# Designing a minibinder for a YgjP-like metallopeptidase

The target was a YgjP-like metallopeptidase domain-containing protein from Nautiliaceae.

Target sequence: MDKIFFNGIEIKYKIIKKPIKHIYLRIYDSHVEVSANRFVSNDYIKKFILKHIDHIIERQKSVNYYYLFGKKYIKNGIDEKDIYKNKLPEVILPILYKYSNKMNLHPSKISFRFNKTRWGSCSYKNSISFNYYLAKLPVELIEYVVVHELAHIKHKNHGKDFWALVEEYLPDVRERRKNLRKFEKVI

Starting binder: MSRRRDEDEDDEREYRRLFRALFKQFEKELKKSKNPSERRKAFAEYMPMLRFLSQMRKNWRKR

Folding the sequences together gives this model.
């Protein structure tokens, strides 16, 4: 893997030759990949990387940290997905048990998966799926997602009756929804 | 048939993983307890949750 030095910072990069018209840059934790056709010189690719250097550095700084239950941690070479798979059930299952009983709404099945678009879902058969990325969130937002999906057992859409039910068990639901929006781009 | 068998294996593996996660927390609470009252509280908290998981496992196995 080749290297560029910029202001004492080492940028590792890999060149991938493809039959494409444009140059594409992909930024990973420890390196960048540049895809270009065979006629693009290596010197031009190096200049392309340097042109985008501030963006690369900023993106790579953000990938050195992960969130766990609202707190920020240094990755130190770990795969944060393993942490989320291990930690989310420990926190969310007690919450689910508590609210399932309080609301008298019982899922037929629960499952966990990584998902890029949703925090959770509830099927028409009352099977609830939780996103492992919930482990990034402060616990009060995890509580909200649990109550939200449980409420779908009784109300399948987001009408007035649905929100009345959620608010009955979470009077501060409007504030929790507002705070959750801050994390939707972090998925 | 094989898809259904694969789903059953995945569901069973997920159940065991979730059960282990809760059981580890229960064991930690027992190790922290300094008297019988705290031990009883840990049992009262965690046993119903473990039964909750067991009931969900039974429900998905019935199909």

All structures and changes in binding described here were predicted by computer, and none was measured at the bench.

## The two helices and the target surface from K85 to Y132

The first candidate swapped the binder's R to L at position 17 and M to Y at position 56. In helix 1, R17 had hydrogen-bonded to the target's K85 backbone and Y132, also resting against Y132. In helix 2, M56 had lain against the target's K109 and I110. Predicted affinity decreased, and the complex could not be modelled reliably. Lost hydrogen bonds or the bulk of tyrosine could have been responsible.

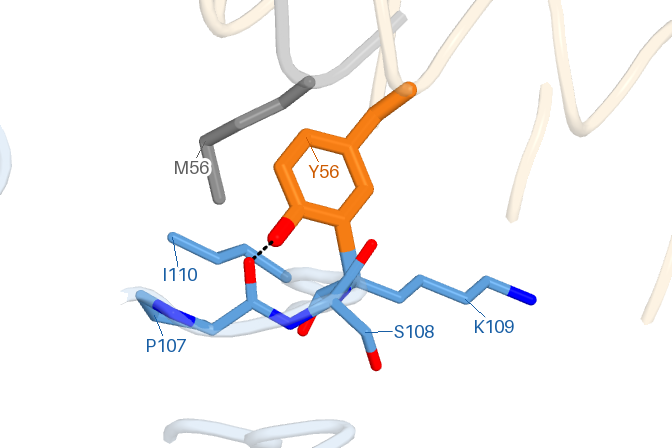
M to Y at position 56, with the old side chain gray, the new one orange and target residues P107 to I110 blue. Each close-up shows one of several predicted models, with close polar atoms joined by dashes; a bond that most other predictions lack is treated as absent in the text.

The next candidate paired E to W at position 14 with R to L at position 17. E14 had only grazed the target's F112 and Y132, beside the hydrogen bonds of R17. This decreased predicted affinity and left the binder's placement uncertain. The leucine shared with the previous candidate was a suspect, but was never tested alone.

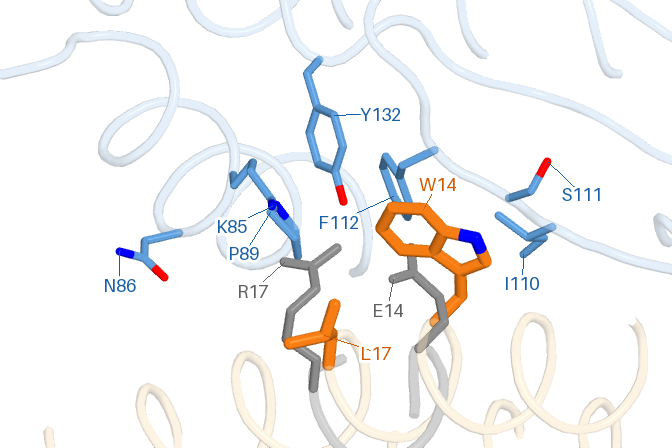
E to W at position 14 and R to L at position 17, near target K85, F112 and Y132.

Q to R at position 25 changed a helix 1 residue that had brushed the target's E90. Predicted affinity held steady, and the starting design remained the current lead. The arginine hydrogen-bonded to the backbone of E90 and leaned on the target's P94, but these extra contacts apparently added little.

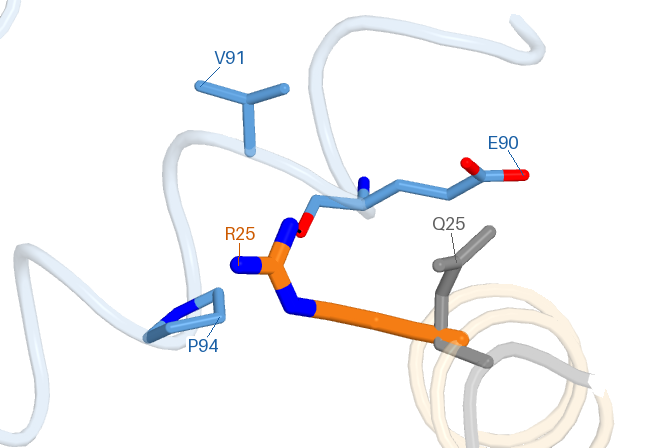
Q to R at position 25, beside target E90 and P94.

R to Q at position 17 came with M to Q at position 56, replacing the residues that met the target's K85 and Y132, and its K109 and I110, respectively. Predicted affinity decreased, with no dependable binding mode. Glutamine may have been too short to stand in for arginine, or too polar beside I110.

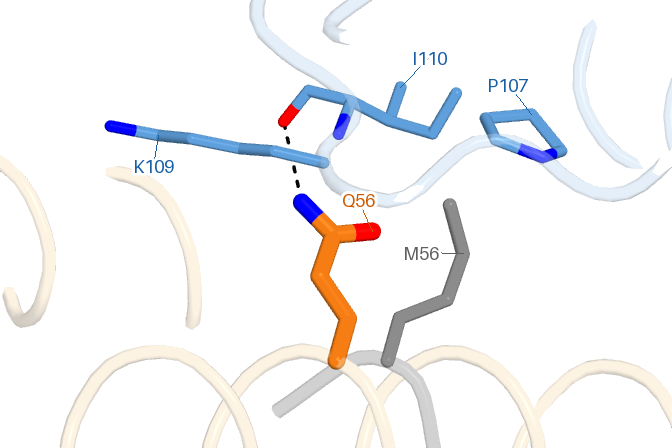
M to Q at position 56, near target P107, K109 and I110.

Another candidate combined E to F at position 14, at the fringe of the target's F112 and Y132, with M to F at position 49, where methionine had covered the target's P94 and Y97. The result was a decrease in predicted affinity. No trustworthy structure emerged, though either rigid ring might have fitted less easily than the flexible chain it replaced.

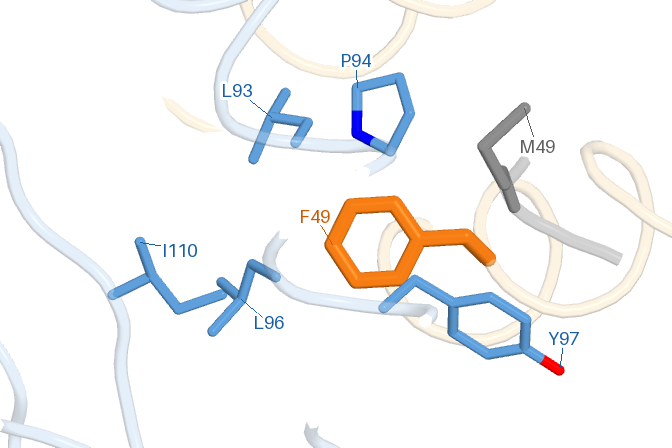
M to F at position 49, near target L93, P94 and Y97.

## The target helix around L93 and Y97

P to G at position 48 removed a helix 2 proline that had sat against the target's Y97. Predicted affinity increased greatly, making this the current lead. Glycine itself hardly reached Y97, but contacts shifted elsewhere. The binder's Y15 hydrogen-bonded to the target's I110 backbone, and its A21 met the target's P89. R17 lost its hydrogen bonds and lay near the similarly charged K85 of the target. Removing proline's rigid ring probably let the helices settle differently on the target.

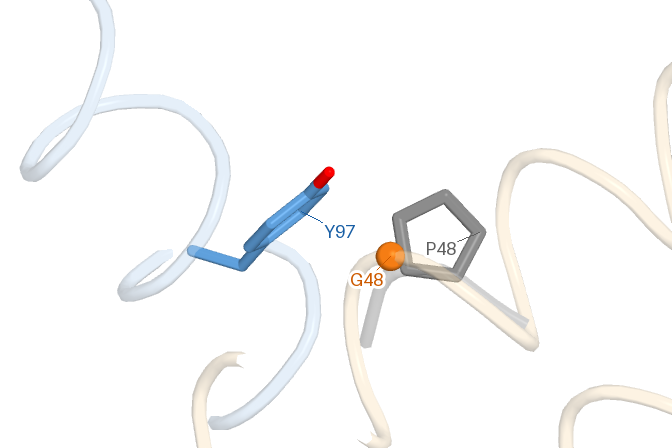
P to G at position 48, beside target Y97.

E to G at position 14 was tried with L to E at position 22. In the current lead, E14 hydrogen-bonded to the target's Y132, and L22 rested on the target's L93. A large decrease in predicted affinity followed, and the binder found no convincing position. Burying a charge against leucine was likely costly, although glycine could also have loosened helix 1.

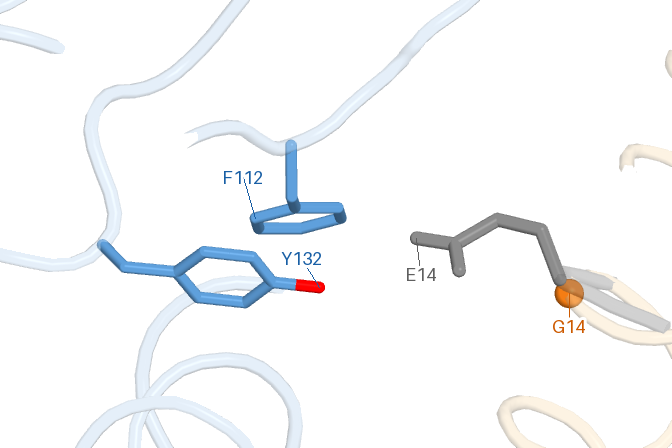
E to G at position 14, overlaid on the earlier design's pose near target F112 and Y132.

Next came K to R at position 28 and F to W at position 52. K28 had formed a salt bridge with the target's E90, close to its positive K87, while F52 had contacted the target's L96, Y97 and S100. Predicted affinity increased, and both swaps entered the current lead. R28 kept the salt bridge and also lay along E90. W52 spanned the target's L93, L96, Y97 and I110, though the binder's Y15 lost its hydrogen bond. The larger ring plausibly filled this hydrophobic patch better, but the arginine may have contributed too.

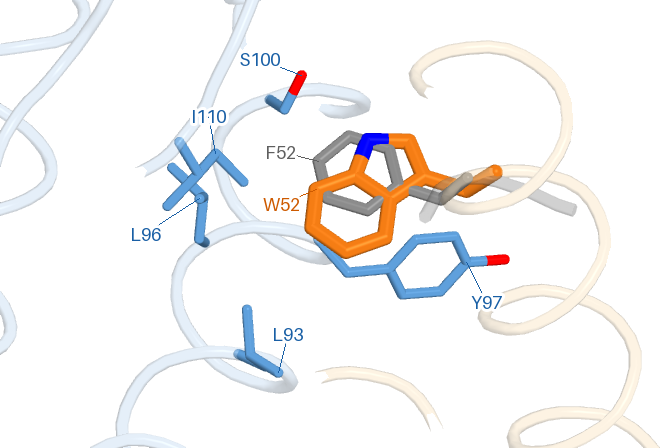
F to W at position 52, among target L93, L96, Y97, S100 and I110.

L to V at position 18 accompanied K to Y at position 24. L18 had touched the target's L93 and F112, and K24 its E90. With predicted affinity essentially unchanged, neither swap was kept. Valine reached L93 but not F112, and tyrosine stayed against E90, suggesting some tolerance for side-chain shape here.

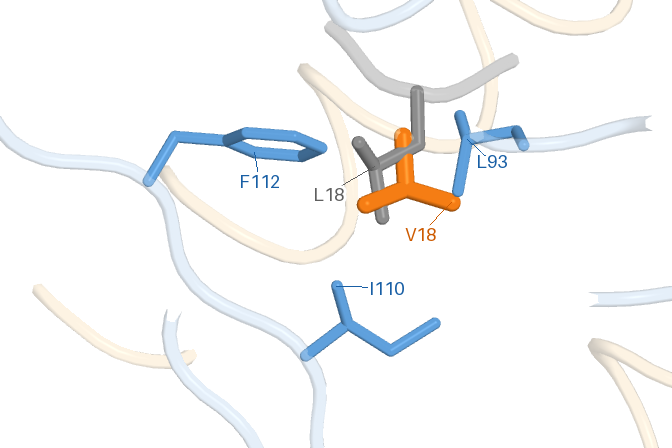
L to V at position 18, near target L93, I110 and F112.

E to A at position 9 altered a helix 1 residue with no lasting target contact. Predicted affinity stayed level, and the current lead stood. Alanine made no steady contact either, so the position probably lay outside the interface.

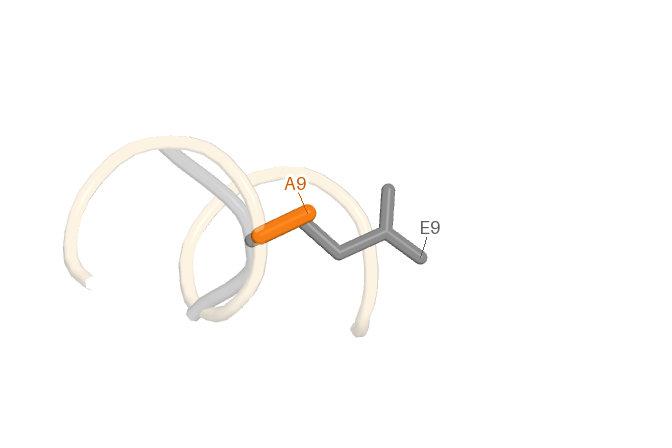
E to A at position 9, with no target residue near enough to draw.

A to K at position 21 was combined with L to N at position 22. A21 had nestled against the target's P89 and E90, and L22 against its L93. Predicted affinity decreased sharply, and no reliable complex was obtained. Lysine may have crowded a tight spot, while asparagine, like glutamate earlier, put a polar group against L93.

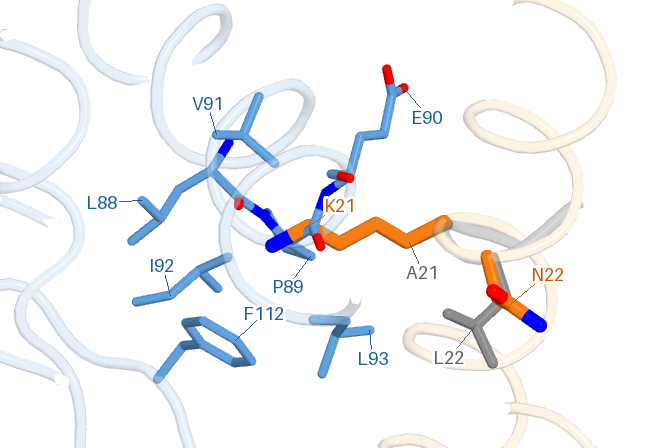
A to K at position 21 and L to N at position 22, overlaid on the earlier pose near target P89, E90 and L93.

K to S at position 24 and M to V at position 49 shortened residues that had lain on the target's E90 and on its P94 and Y97, respectively. Together they decreased predicted affinity. Serine scarcely reached E90. Valine kept methionine's partners and added the target's L93, but the binder's W52 lost L93 and its Q25 lost P94. Less complete packing may explain the decrease.

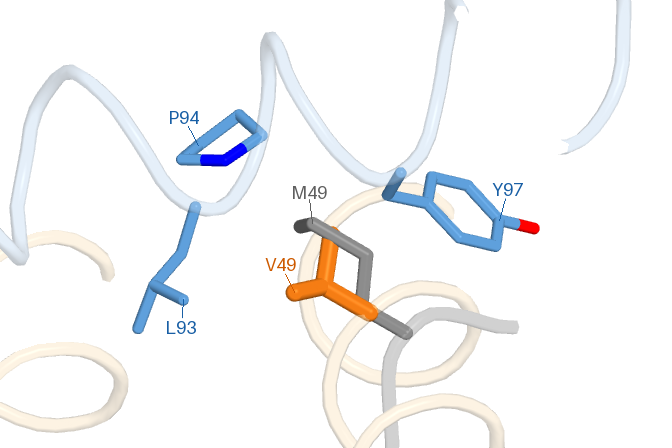
M to V at position 49, against target L93, P94 and Y97.

## Helix 2, from Y97 to the loop and strand around I110

One candidate made the swaps E to K at position 45 and M to Q at position 56. E45 had skimmed the target's Y97, and M56 had covered its K109 and I110. Predicted affinity decreased steeply. K45 only brushed the target's P94, and Q56 retained I110 alone. The contacts did not explain so large an effect, though the charge reversal or a polar amide beside I110 could have mattered.

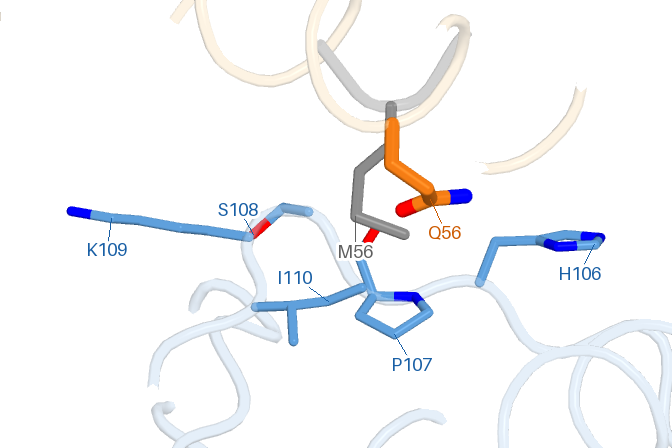
M to Q at position 56, beside target residues H106 to I110.

G to I at position 48 came with W to F at position 52. G48 had been in faint contact with the target's Y97, and W52 had bridged its L93, L96, Y97 and I110. The decrease in predicted affinity was large, and the binding mode became uncertain. An earlier lead had done well with F52, so the likelier cause was isoleucine crowding Y97, as proline may have done.

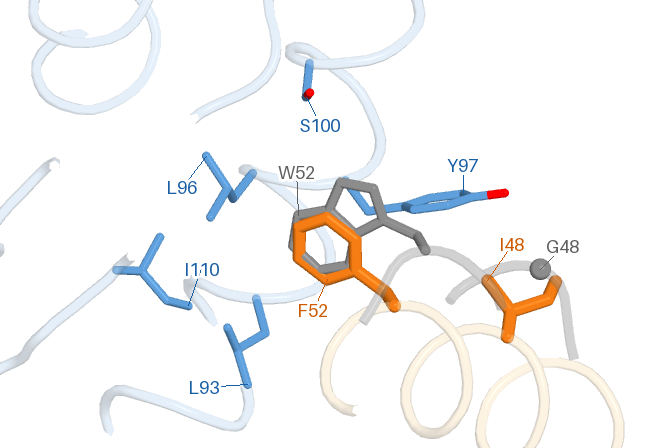
W to F at position 52 and G to I at position 48, near target L93, L96, Y97 and I110.

M to V at position 56 was paired with N to R at position 59. M56 had rested on the target's K109 and I110, whereas N59 had no consistent partner. Predicted affinity increased, and this candidate became the current lead. V56 kept a nonpolar contact with I110. R59 lay against the target's H106 and S108 and hydrogen-bonded to its P107 backbone, while the backbones of binder W60 and target S108 also formed a hydrogen bond. Extending the interface onto this loop probably helped, although the swaps were not separated.

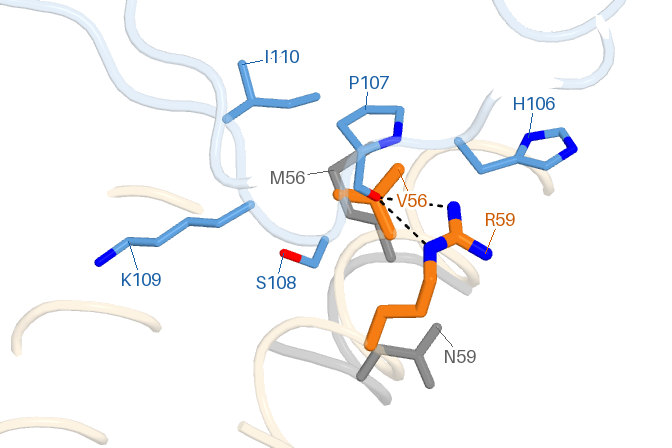
M to V at position 56 and N to R at position 59, along target residues H106 to I110.

## Helix 1 and the binder's tail

L to I at position 22, against the target's L93, was tested with R to Q at position 63, where the terminal arginine had sat near the target's positive K109. Predicted affinity barely moved, so neither was retained. Isoleucine preserved the L93 contact, consistent with a need for hydrophobic character there. Q63 hydrogen-bonded to the target's S108 and K125 backbone, perhaps too exposed to solvent to gain much.

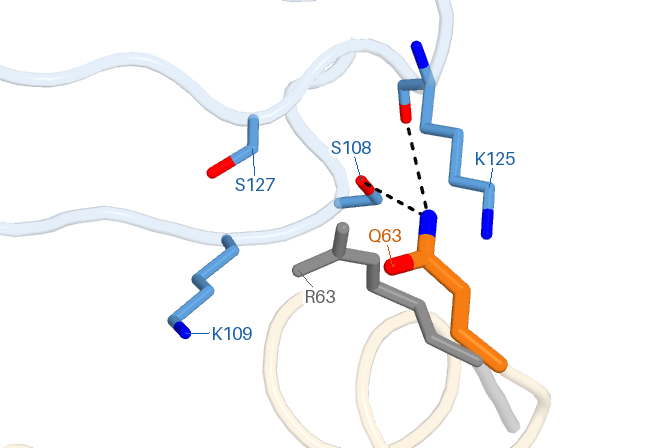
R to Q at position 63, near target S108, K109 and K125.

R to F at position 17 joined Q to R at position 25. In the current lead, R17 again hydrogen-bonded to the target's Y132, and Q25 touched its P94. There was no clear change in predicted affinity, and the current lead stayed. F17 settled on the target's P89, and R25 on its E90 and P94. The new packing may have offset the lost hydrogen bond.

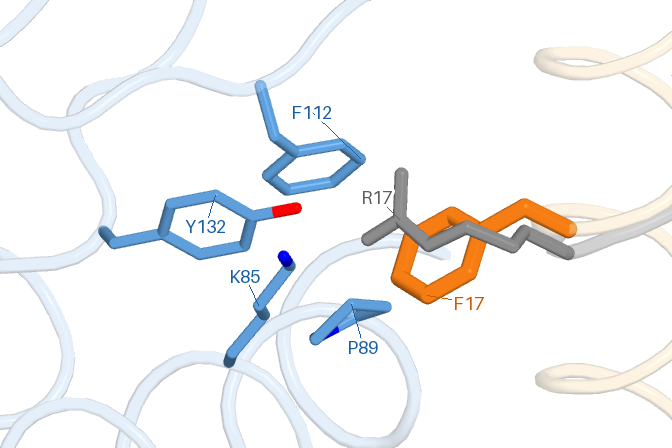
R to F at position 17, near target K85, P89 and Y132.

R to F at position 17 was also combined with R to Q at position 63, replacing the arginines near the target's Y132 and K109. Predicted affinity was again about the same, and the swaps were dropped. F17 met the target's P89, and Q63 repeated its hydrogen bonds to the target's S108 and K125 backbone. Evidently, neither arginine was essential in this background.

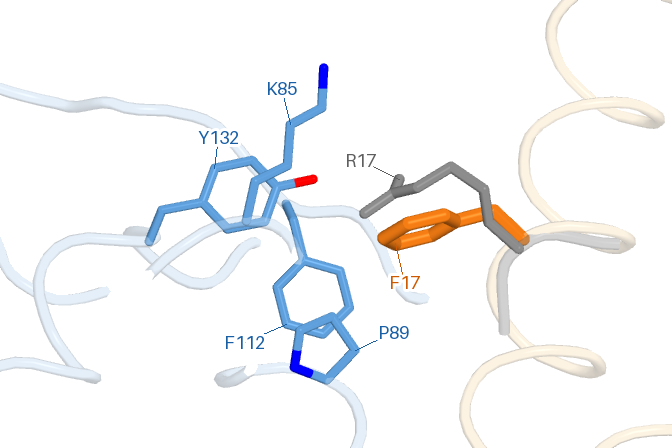
R to F at position 17, shown with target K85, P89, F112 and Y132.

## What the target wants from a binder

The best design carried K to R at position 28, P to G at position 48, F to W at position 52, M to V at position 56 and N to R at position 59. Its interface was modelled with confidence, and its predicted affinity was far above that of the start.

Final binder: MSRRRDEDEDDEREYRRLFRALFKQFERELKKSKNPSERRKAFAEYMGMLRWLSQVRKRWRKR

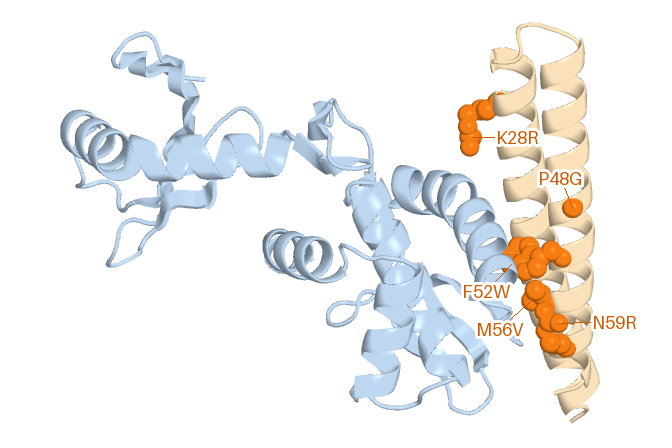
The final complex, with the target pale blue, the binder pale orange and the changed side chains as orange spheres.

The predictions favored a hydrophobic center on the target's L93, P94, L96, Y97, I110 and F112. On the binder, this meant aliphatic residues at positions 18 and 22, methionine at 49, tryptophan at 52 and a nonpolar residue such as valine at 56. Small residues suited positions 21 and 48, with glycine at 48 the only swap shown to help on its own.

Around that center, the favored design placed binder D11 against target K109, K24 and R28 against target E90, and R59 and the W60 backbone along the target's H106 to S108 loop. Binder positions 9, 25 and 63 tolerated change, and position 17 accepted phenylalanine in the improved design.

The predictions argued against proline at binder position 48. Less directly, because those swaps came in pairs, they also disfavored polar residues at 22 and 56, large side chains at 21 and 48, and aromatic rings at 14.